A tryptophan set in a helix, with a second one a turn away, is the most distinctive residue of this site. The target is a Colicin D immunity protein domain-containing protein from unclassified Chloroflexota, possibly a single domain of it, and the binder is a 117-residue nanobody. All structures and effects on binding described here are computed, not measured.

Target sequence: MRPDDPRFATFPRETGPAQLRWFILQTAKGVLSIQEFLADFRSLHEAIERAGAPEYASPQEAKAIWDVLWAVEFCSPDISKEENPEDWYIPEEVLTIVRRSAEKLER

Starting binder: QVQLQESGGGLVQPGGSLRLSCAASGSTISGNSVGWYRQAPGKQREPVAISRDDGTILYAEPVKGRFTISRDNAQNKVYLQMNSLKPEDTAVYYCWLLVAERRLSSWGQGTQVTVSS

Predicted starting complex, target first:
Amino acid sequence: MRPDDPRFATFPRETGPAQLRWFILQTAKGVLSIQEFLADFRSLHEAIERAGAPEYASPQEAKAIWDVLWAVEFCSPDISKEENPEDWYIPEEVLTIVRRSAEKLER
Amino acid sequence: QVQLQESGGGLVQPGGSLRLSCAASGSTISGNSVGWYRQAPGKQREPVAISRDDGTILYAEPVKGRFTISRDNAQNKVYLQMNSLKPEDTAVYYCWLLVAERRLSSWGQGTQVTVSS
């Protein structure tokens, strides 16, 4: 949370899935960079899980967020150093997945 | 070199249960993310469960409430308890281990789960 950053003026205050949804939507719009997203998204999800099991608004929302969480878990900042490069996403591929999930979340 | 060996798959009727086991060698599971994914014929890999290195657990929506991931750090094993199995759960199930400091992905050989009457 960055309370002095004007990009975060609309960040949901309640801990829960709306915060994950917000991060996905702002990154898909280019308001947050993919690097900022990759730095914070996993930690945000961990904090939400520790606060309690979140209730997603629908199975569609849960799936859209899950696809992003999976991509983030297997994103490599330097794919040339990986033993099996084909098993990893690069940040640009994660951004593509973020944009697909944002489309599903806005429907 | 990290090696993973899955076991516990088989043929089961709808509503049945199976417990998958994954024995890891060459690296410890303690302090690392571990999990399961599955792949049905002609479909993309689908994540099933993640047990993160910080202790948080994530399940794919179709399996929530039916599947339980667990670890035994002392035995270096990962488990997937699968209850209330459905034909849609038919797939090869793979264990994986992500070594955090090296960001290596390790995939097991897989174990077939078939849910059919």
């Amino acid at each position: 949370m960055r309370p002095d950053d004007p990009r975060f003026a609309t960040f949901p205050r309640e801990t829960g899935p709306a915060q994950l949804r917000w991060f996905i939507l702002q990154t898909a719009k280019g308001v947050l960079s993919i690097q900022e997203f990759l730095a914070d998204f996993r930690s945000l999800h961990e904090a939400i899980e520790r606060a309690g099991a979140p209730e997603y608004a629908s199975p569609q929302e849960a799936k859209a967020i899950w696809d992003v969480l999976w991509a983030v878990e297997f994103c490599s900042p330097d794919i040339s150093k990986e033993e099996n490069p084909e098993d990893w996403y690069i940040p640009e591929e994660v951004l593509t997945i973020v944009r697909r999930s944002a489309e599903k979340l806005e429907r | 070199q990290v090696q993973l060996q899955e076991s516990g798959g088989g043929l089961v009727q709808p509503g049945g249960s199976l417990r998958l086991s994954c024995a890891a060698s060459g690296s410890t599971i303690s302090g690392n993310s571990v999990g399961w994914y599955r792949q049905a014929p002609g479909k993309q890999r689908e994540p099933v469960a993640i047990s993160r290195d910080d202790g948080t657990i994530l399940y794919a929506e179709p399996v929530k409430g039916r599947f339980t991931i667990s670890r035994d750090n002392a035995q270096n094993k990962v488990y997937l308890q699968m209850n209330s199995l459905k034909p849609e759960d038919t797939a090869v199930y793979y264990c994986w281990l992500l070594v955090a400091e090296r960001r290596l992905s390790s995939w097991g050989q897989g174990t077939q789960v078939t849910v059919s009457s």

Numbering runs sequentially along each chain and follows no antibody scheme. The target's helices present the tryptophans W66 and W70, along with F74 and the charged R42, E46, E49, R50, E73 and D87. Its loops add E82, E83 and W88. The binder starts with CDR2 against the charged helical face, CDR3 against F74 and W88, and framework residues against W66, W70 and D87. Each round makes its substitutions in the best design so far.

## Round 1: R52E/S105K

Predicted binding strength for R52E/S105K is lower than for the starting design, which is kept. Binder R52 had formed a salt bridge with target E73 and a hydrogen bond with H45, while binder S105 lay against target W88. The variant has no reliable pose. A glutamate facing E73 would plausibly be repelled, but S105K may also contribute.

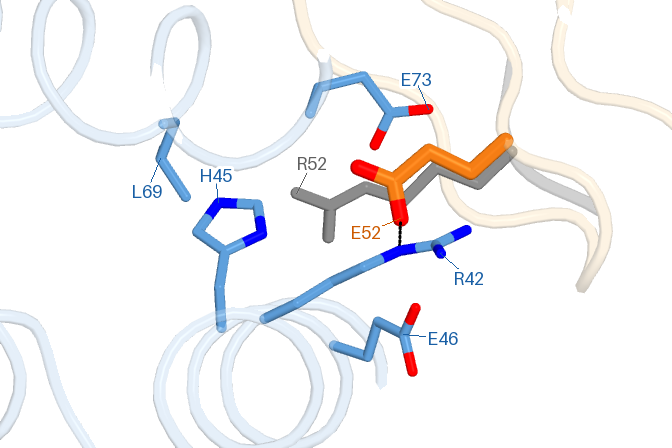
R52E near target R42, H45, E46, L69 and E73, with the old side chain gray, the new one orange and target residues blue. In every panel, a dashed line is a polar contact in that particular model; the text goes by what most predictions agree on, which may be fewer bonds.

## Round 2: D54T/L58V

For D54T/L58V, the computed result is a large gain in binding, and both substitutions are carried forward. Binder D54 had paired with target R50 but sat near the like-charged E46. The neutral T54 hydrogen-bonds to E46 instead, and that target glutamate also gains a salt bridge from binder R52 and a hydrogen bond from binder T56. The smaller V58 keeps target H45 and W66 but loses L69.

Relief of repulsion at E46 is a likely cause, though it is not isolated. The gain comes despite binder R45 losing its salt bridge to target D87 and binder S105 leaving target W88.

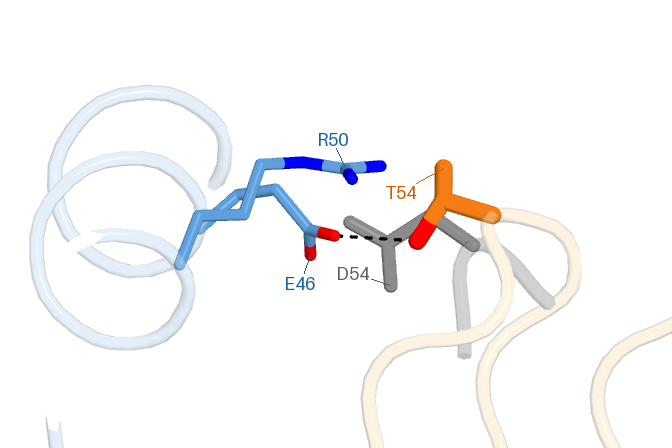
D54T beside target E46 and R50.

## Round 3: S105A

With S105A in place, predicted binding rises, and the alanine is retained. The CDR3 serine had no stable contact by this stage, whereas A105 rests against target D87. This lone substitution owns the gain, perhaps because a methyl group is easier to bury than a hydroxyl with no partner.

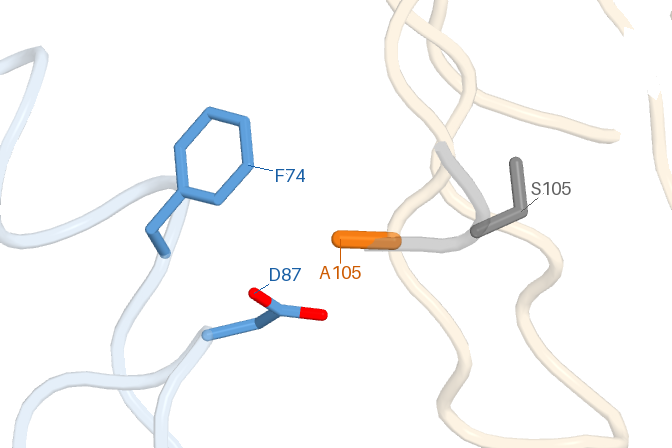
S105A near target F74 and D87, with the old binder laid onto the new pose.

## Round 4: L98P/R103Q

The sequence containing L98P/R103Q is predicted to bind more loosely and is set aside. In CDR3, L98 lay against target E73, F74 and W88, and proline keeps only the aromatic pair. Q103 touches target K81 but lacks the arginine's salt bridge to E82. Binder W96 and W107 also lose aromatic packing. New contacts elsewhere, including a restored bridge from binder R45 to target D87, apparently do not compensate.

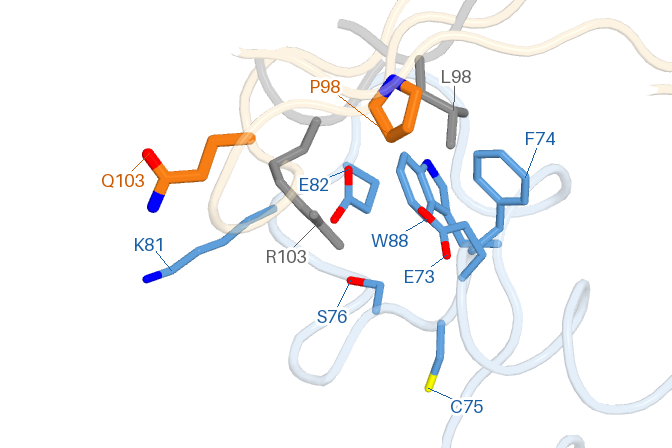
R103Q and L98P among target E73, F74, K81, E82 and W88.

## Round 5: R52G/Y59M

R52G/Y59M is expected to bind far more loosely than the best design so far, and neither substitution is kept. No dependable pose emerges. Binder R52 had bridged target E46 and E73 and hydrogen-bonded to H45, whereas binder Y59 only grazed target W66. Removal of the arginine side chain is therefore the likelier cause.

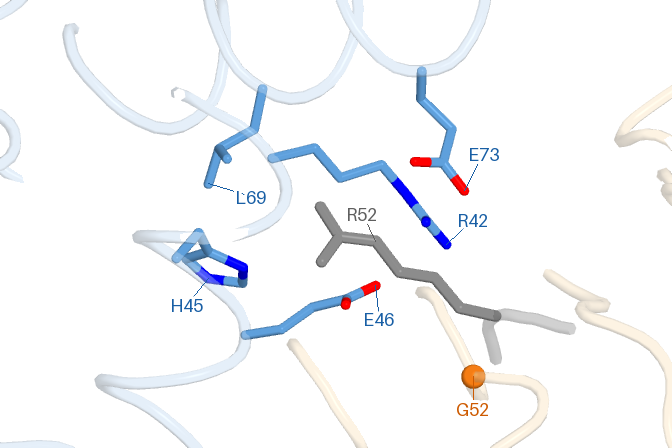
R52G near target R42, H45, E46, L69 and E73.

## Round 6: Y59F/L98F

Modelled binding strength for Y59F/L98F is far lower, so the pair is dropped. Binder position 59 skims target W66 with either ring. F98 keeps target W88 but loses E73 and F74, and binder S33 loses its hydrogen bond to E73. A rigid aromatic ring may fit poorly where the branched leucine sat.

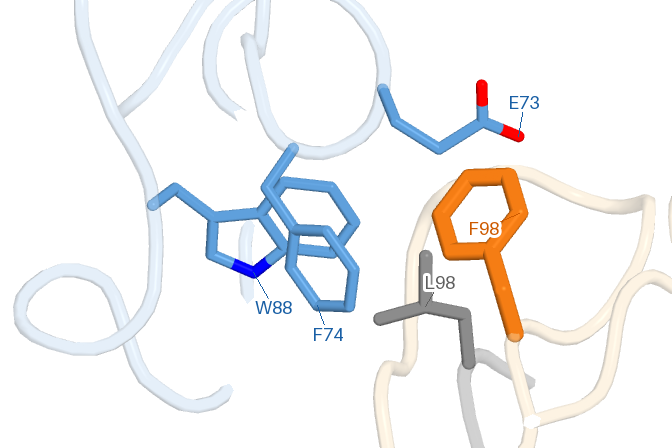
L98F beside target E73, F74 and W88.

## Round 7: D53E/L98I

For D53E/L98I, the prediction is a gain in binding, and this becomes the best design so far. Binder E53 preserves the salt bridge to target R42, although it now lies near the like-charged E73. I98 touches the same target residues as leucine did, and binder V58 loses target H45. These contacts do not explain the improvement.

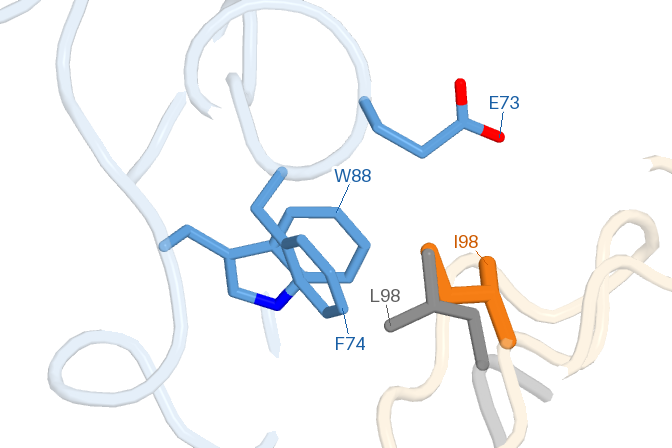
L98I beside target E73, F74 and W88.

## Round 8: T56K/W96F

With T56K/W96F in place, computed binding falls sharply, and the variant is discarded. Binder T56 had hydrogen-bonded to target E46 and touched E49, while binder W96 lay against target W70 and F74. The variant cannot be placed with confidence. Lysine might suit the glutamates but would also approach target R50, and phenylalanine offers less surface than tryptophan. Either could be responsible.

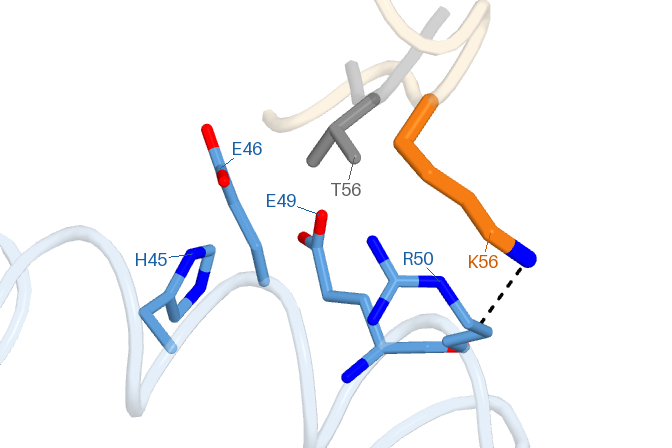
T56K near target H45, E46, E49 and R50.

## Round 9: T56I/Y59F

The sequence containing T56I/Y59F is predicted to bind more tightly, and both substitutions are adopted. I56 gives up the hydrogen bond to target E46 but lies across E46, E49 and R50, probably using the nonpolar stems of these charged side chains. Binder R52 gains packing against E46, and binder T54 gains a backbone hydrogen bond with R50. F59 remains marginal at target W66, so the contacts point to T56I without proving its role.

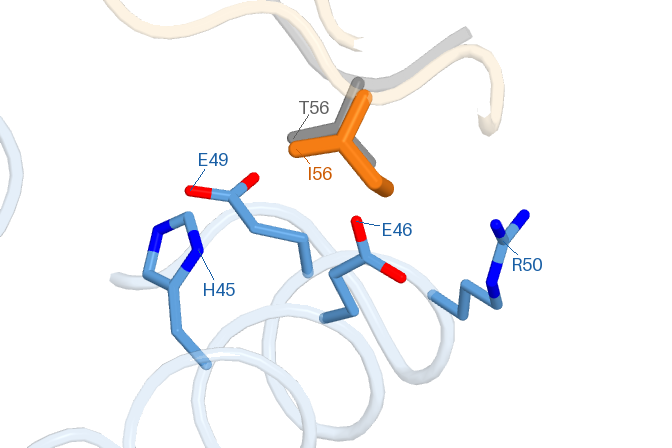
T56I near target H45, E46, E49 and R50.

## Round 10: E53G/F59G

E53G/F59G is expected to bind much more loosely than the best design so far and is not kept. G53 loses the salt bridge to target R42, and binder R52 no longer lies against target E73. Position 59 stays peripheral. Besides removing a charge pair, the glycines may make CDR2 too flexible to hold its shape.

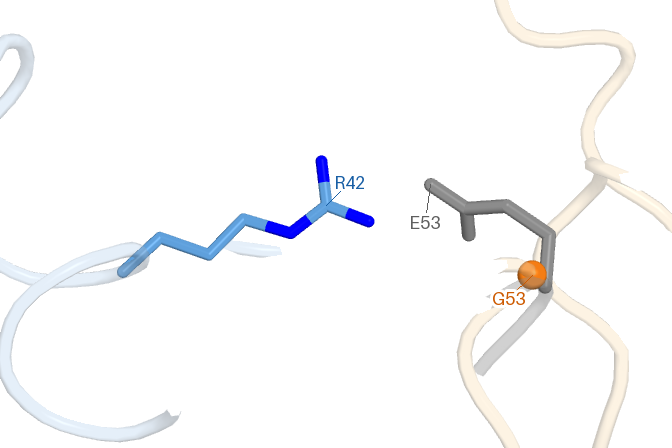
E53G beside target R42.

## Round 11: R52G/L104Y

Predicted binding strength for R52G/L104Y is far lower, and the best design so far stands. Binder L104 had touched target E83, but the variant yields no trustworthy pose in which to examine the tyrosine. R52G has now given this result with different partners, suggesting that the arginine's links to target H45, E46 and E73 anchor the interface.

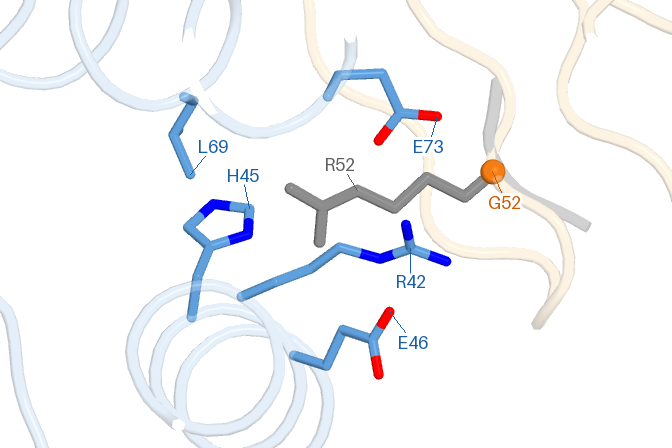
R52G near target R42, H45, E46, L69 and E73.

## Round 12: I98N/R102K

For I98N/R102K, the computed result is a large loss of binding, and neither substitution is retained. N98 trades packing against target E73, F74 and W88 for a hydrogen bond to the E73 backbone, probably a poor exchange beside aromatic rings. K102 keeps its positive charge but not the arginine's salt bridge to target E83. Binder R52 and A105 also lose packing.

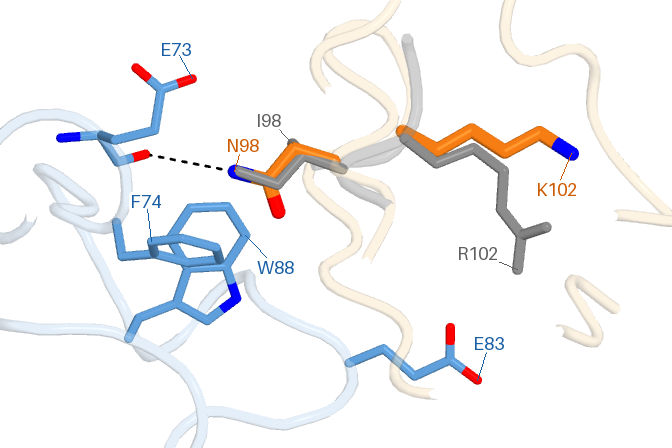
I98N and R102K among target E73, F74, E83 and W88.

## Round 13: S33G/R103I

With S33G/R103I in place, predicted binding falls, so the pair is dropped. G33, in CDR1, lacks the serine's hydrogen bond to target E73. Binder R103 had paired with target E82, hydrogen-bonded to the C75 backbone and lain against W88, whereas isoleucine only brushes this loop region. Binder R102 gains target W88 but loses its bridge to E83. Lost polar contacts at either substituted position could account for the decline.

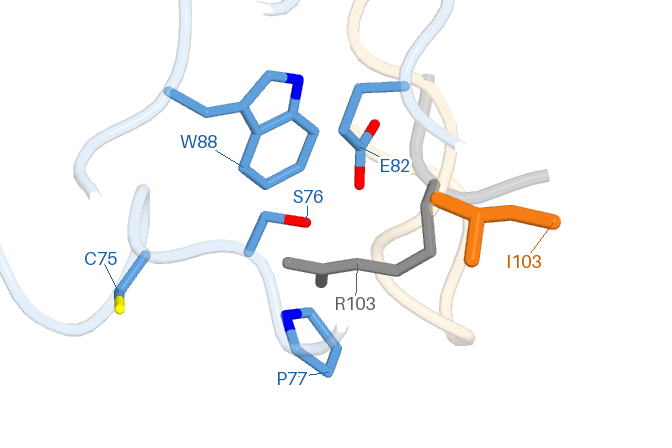
R103I near target C75, S76, P77, E82 and W88.

## Round 14: I50L/R52I

The sequence containing I50L/R52I is predicted to bind far more loosely and is set aside. In CDR2, L50 keeps target W66 and E73 but loses W70. I52 makes only glancing contact with target R42, E46 and E73, with none of the arginine's polar bonds. Binder R102 again loses target E83. A short nonpolar side chain seems unable to replace R52, although I50L may share the cost.

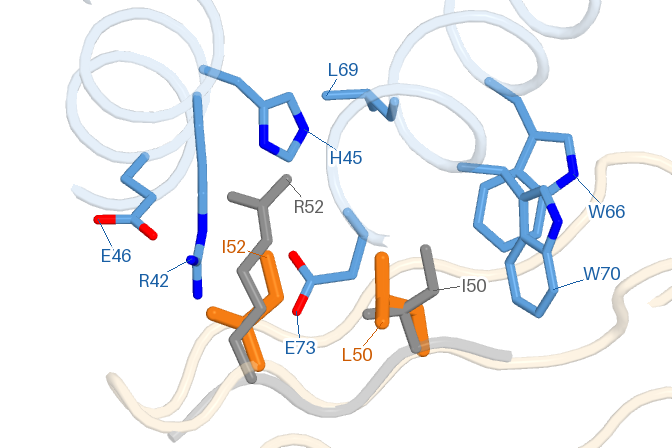
R52I and I50L among target R42, H45, E46, W66, W70 and E73.

## Round 15: I50L/R52K

I50L/R52K is expected to bind much more loosely than the best design so far and is also discarded. K52 keeps the salt bridge to target E46 but not the bonds to E73 and H45, and L50 again misses target W70. In CDR3, the bridges to target E82 and E83 disappear. Lysine's single amino group apparently cannot span the partners that arginine's broad guanidinium reaches.

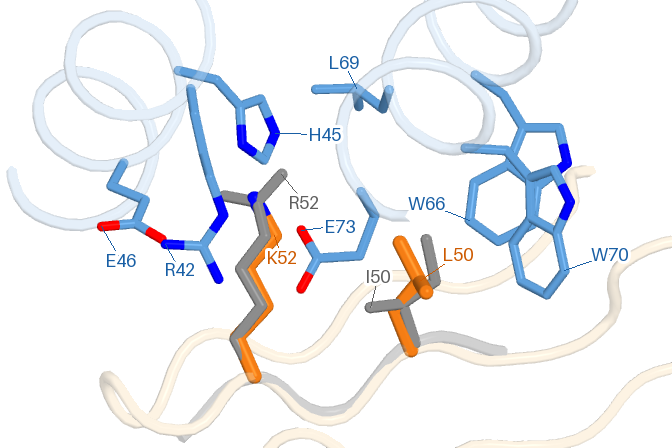
R52K and I50L among target R42, H45, E46, W66, W70 and E73.

## Round 16: F59Y/I98F

Modelled binding strength for F59Y/I98F is far lower, and neither substitution is carried forward. Y59 just grazes target W66, as phenylalanine did. F98 holds no stable contact where isoleucine met target E73, F74 and W88, although binder Y37 gains target W70. Together with round 6, this suggests that position 98 accommodates an aromatic ring poorly.

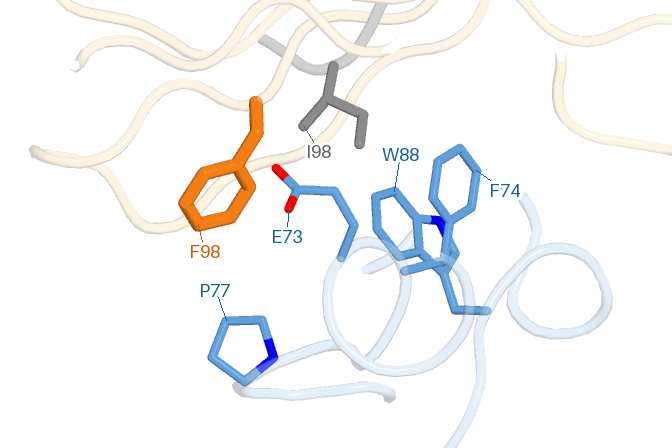
I98F near target E73, F74, P77 and W88.

## Round 17: I98L/R103G

For I98L/R103G, the prediction is a loss of binding, and the pair is dropped. L98 touches the same target residues as isoleucine. G103 loses the salt bridge to target E82 and the hydrogen bond to C75, and binder A105 leaves target D87. The contacts implicate R103G, but the return to leucine may also matter.

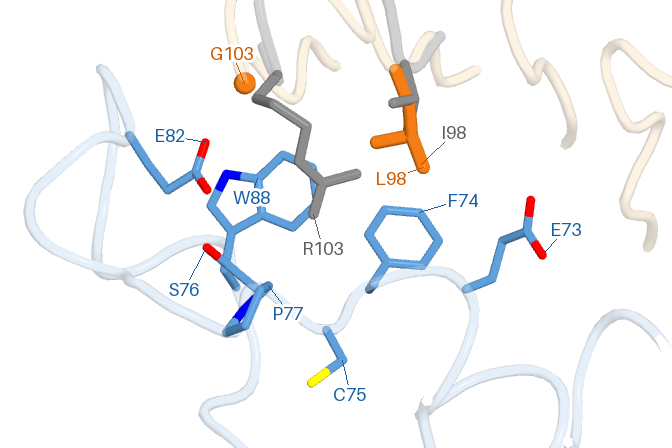
I98L and R103G among target E73, F74, C75, E82 and W88.

## Round 18: R52K/F59Y

With R52K/F59Y in place, predicted binding falls, and the best design so far is unchanged. K52 bridges to target E46 and touches E73, but lacks the salt bridge to E73 and the hydrogen bond to H45. Y59 remains marginal. The loss is smaller than in round 15, which suggests that I50L added to the damage there.

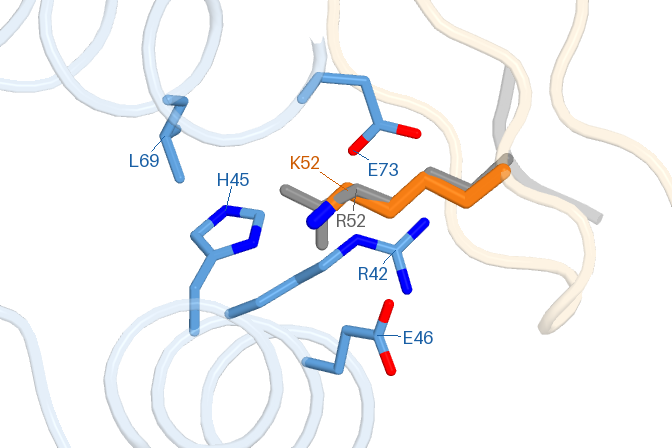
R52K near target R42, H45, E46, L69 and E73.

## The resulting design

The best design overall comes from round 9 and carries D53E/D54T/T56I/L58V/Y59F/L98I/S105A. It is predicted to bind far more strongly than the starting nanobody, with a confidently modelled interface.

Final binder: QVQLQESGGGLVQPGGSLRLSCAASGSTISGNSVGWYRQAPGKQREPVAISRETGIIVFAEPVKGRFTISRDNAQNKVYLQMNSLKPEDTAVYYCWLIVAERRLASWGQGTQVTVSS

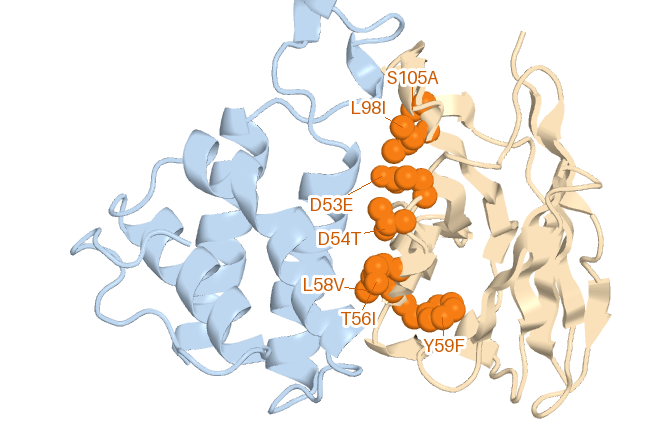
The whole final complex, with the target pale blue, the binder pale orange and side chains that differ from the start as orange spheres.

## What the target wants

These preferences are mostly inferred from paired substitutions. On the charged helical face, the predictions favor arginine at binder position 52, reaching target H45, E46 and E73 despite the nearby R42. Around it, they favor an acid at 53 for target R42, a neutral threonine at 54 for E46, isoleucine at 56 across E46, E49 and R50, and serine at 33 for E73.

Against the target's aromatic residues, the favored binder has I50 and W96 reaching W70, V58 on W66, and a branched aliphatic residue at 98, with isoleucine in the best design, meeting F74 and W88. Framework P47, A60 and W107 also cover this surface but were never varied. In CDR3, the predictions favor arginines at 102 and 103 for target E83 and E82, and alanine at 105 against D87.

The predictions argue against any tested replacement of binder R52, even lysine, and against phenylalanine, proline or asparagine at 98. They also disfavor leucine at 50, glycine at 53, an acid at 54, the T56K/W96F pair and loss of the CDR3 arginines. Binder position 59 makes little contact and shows no clear preference of its own.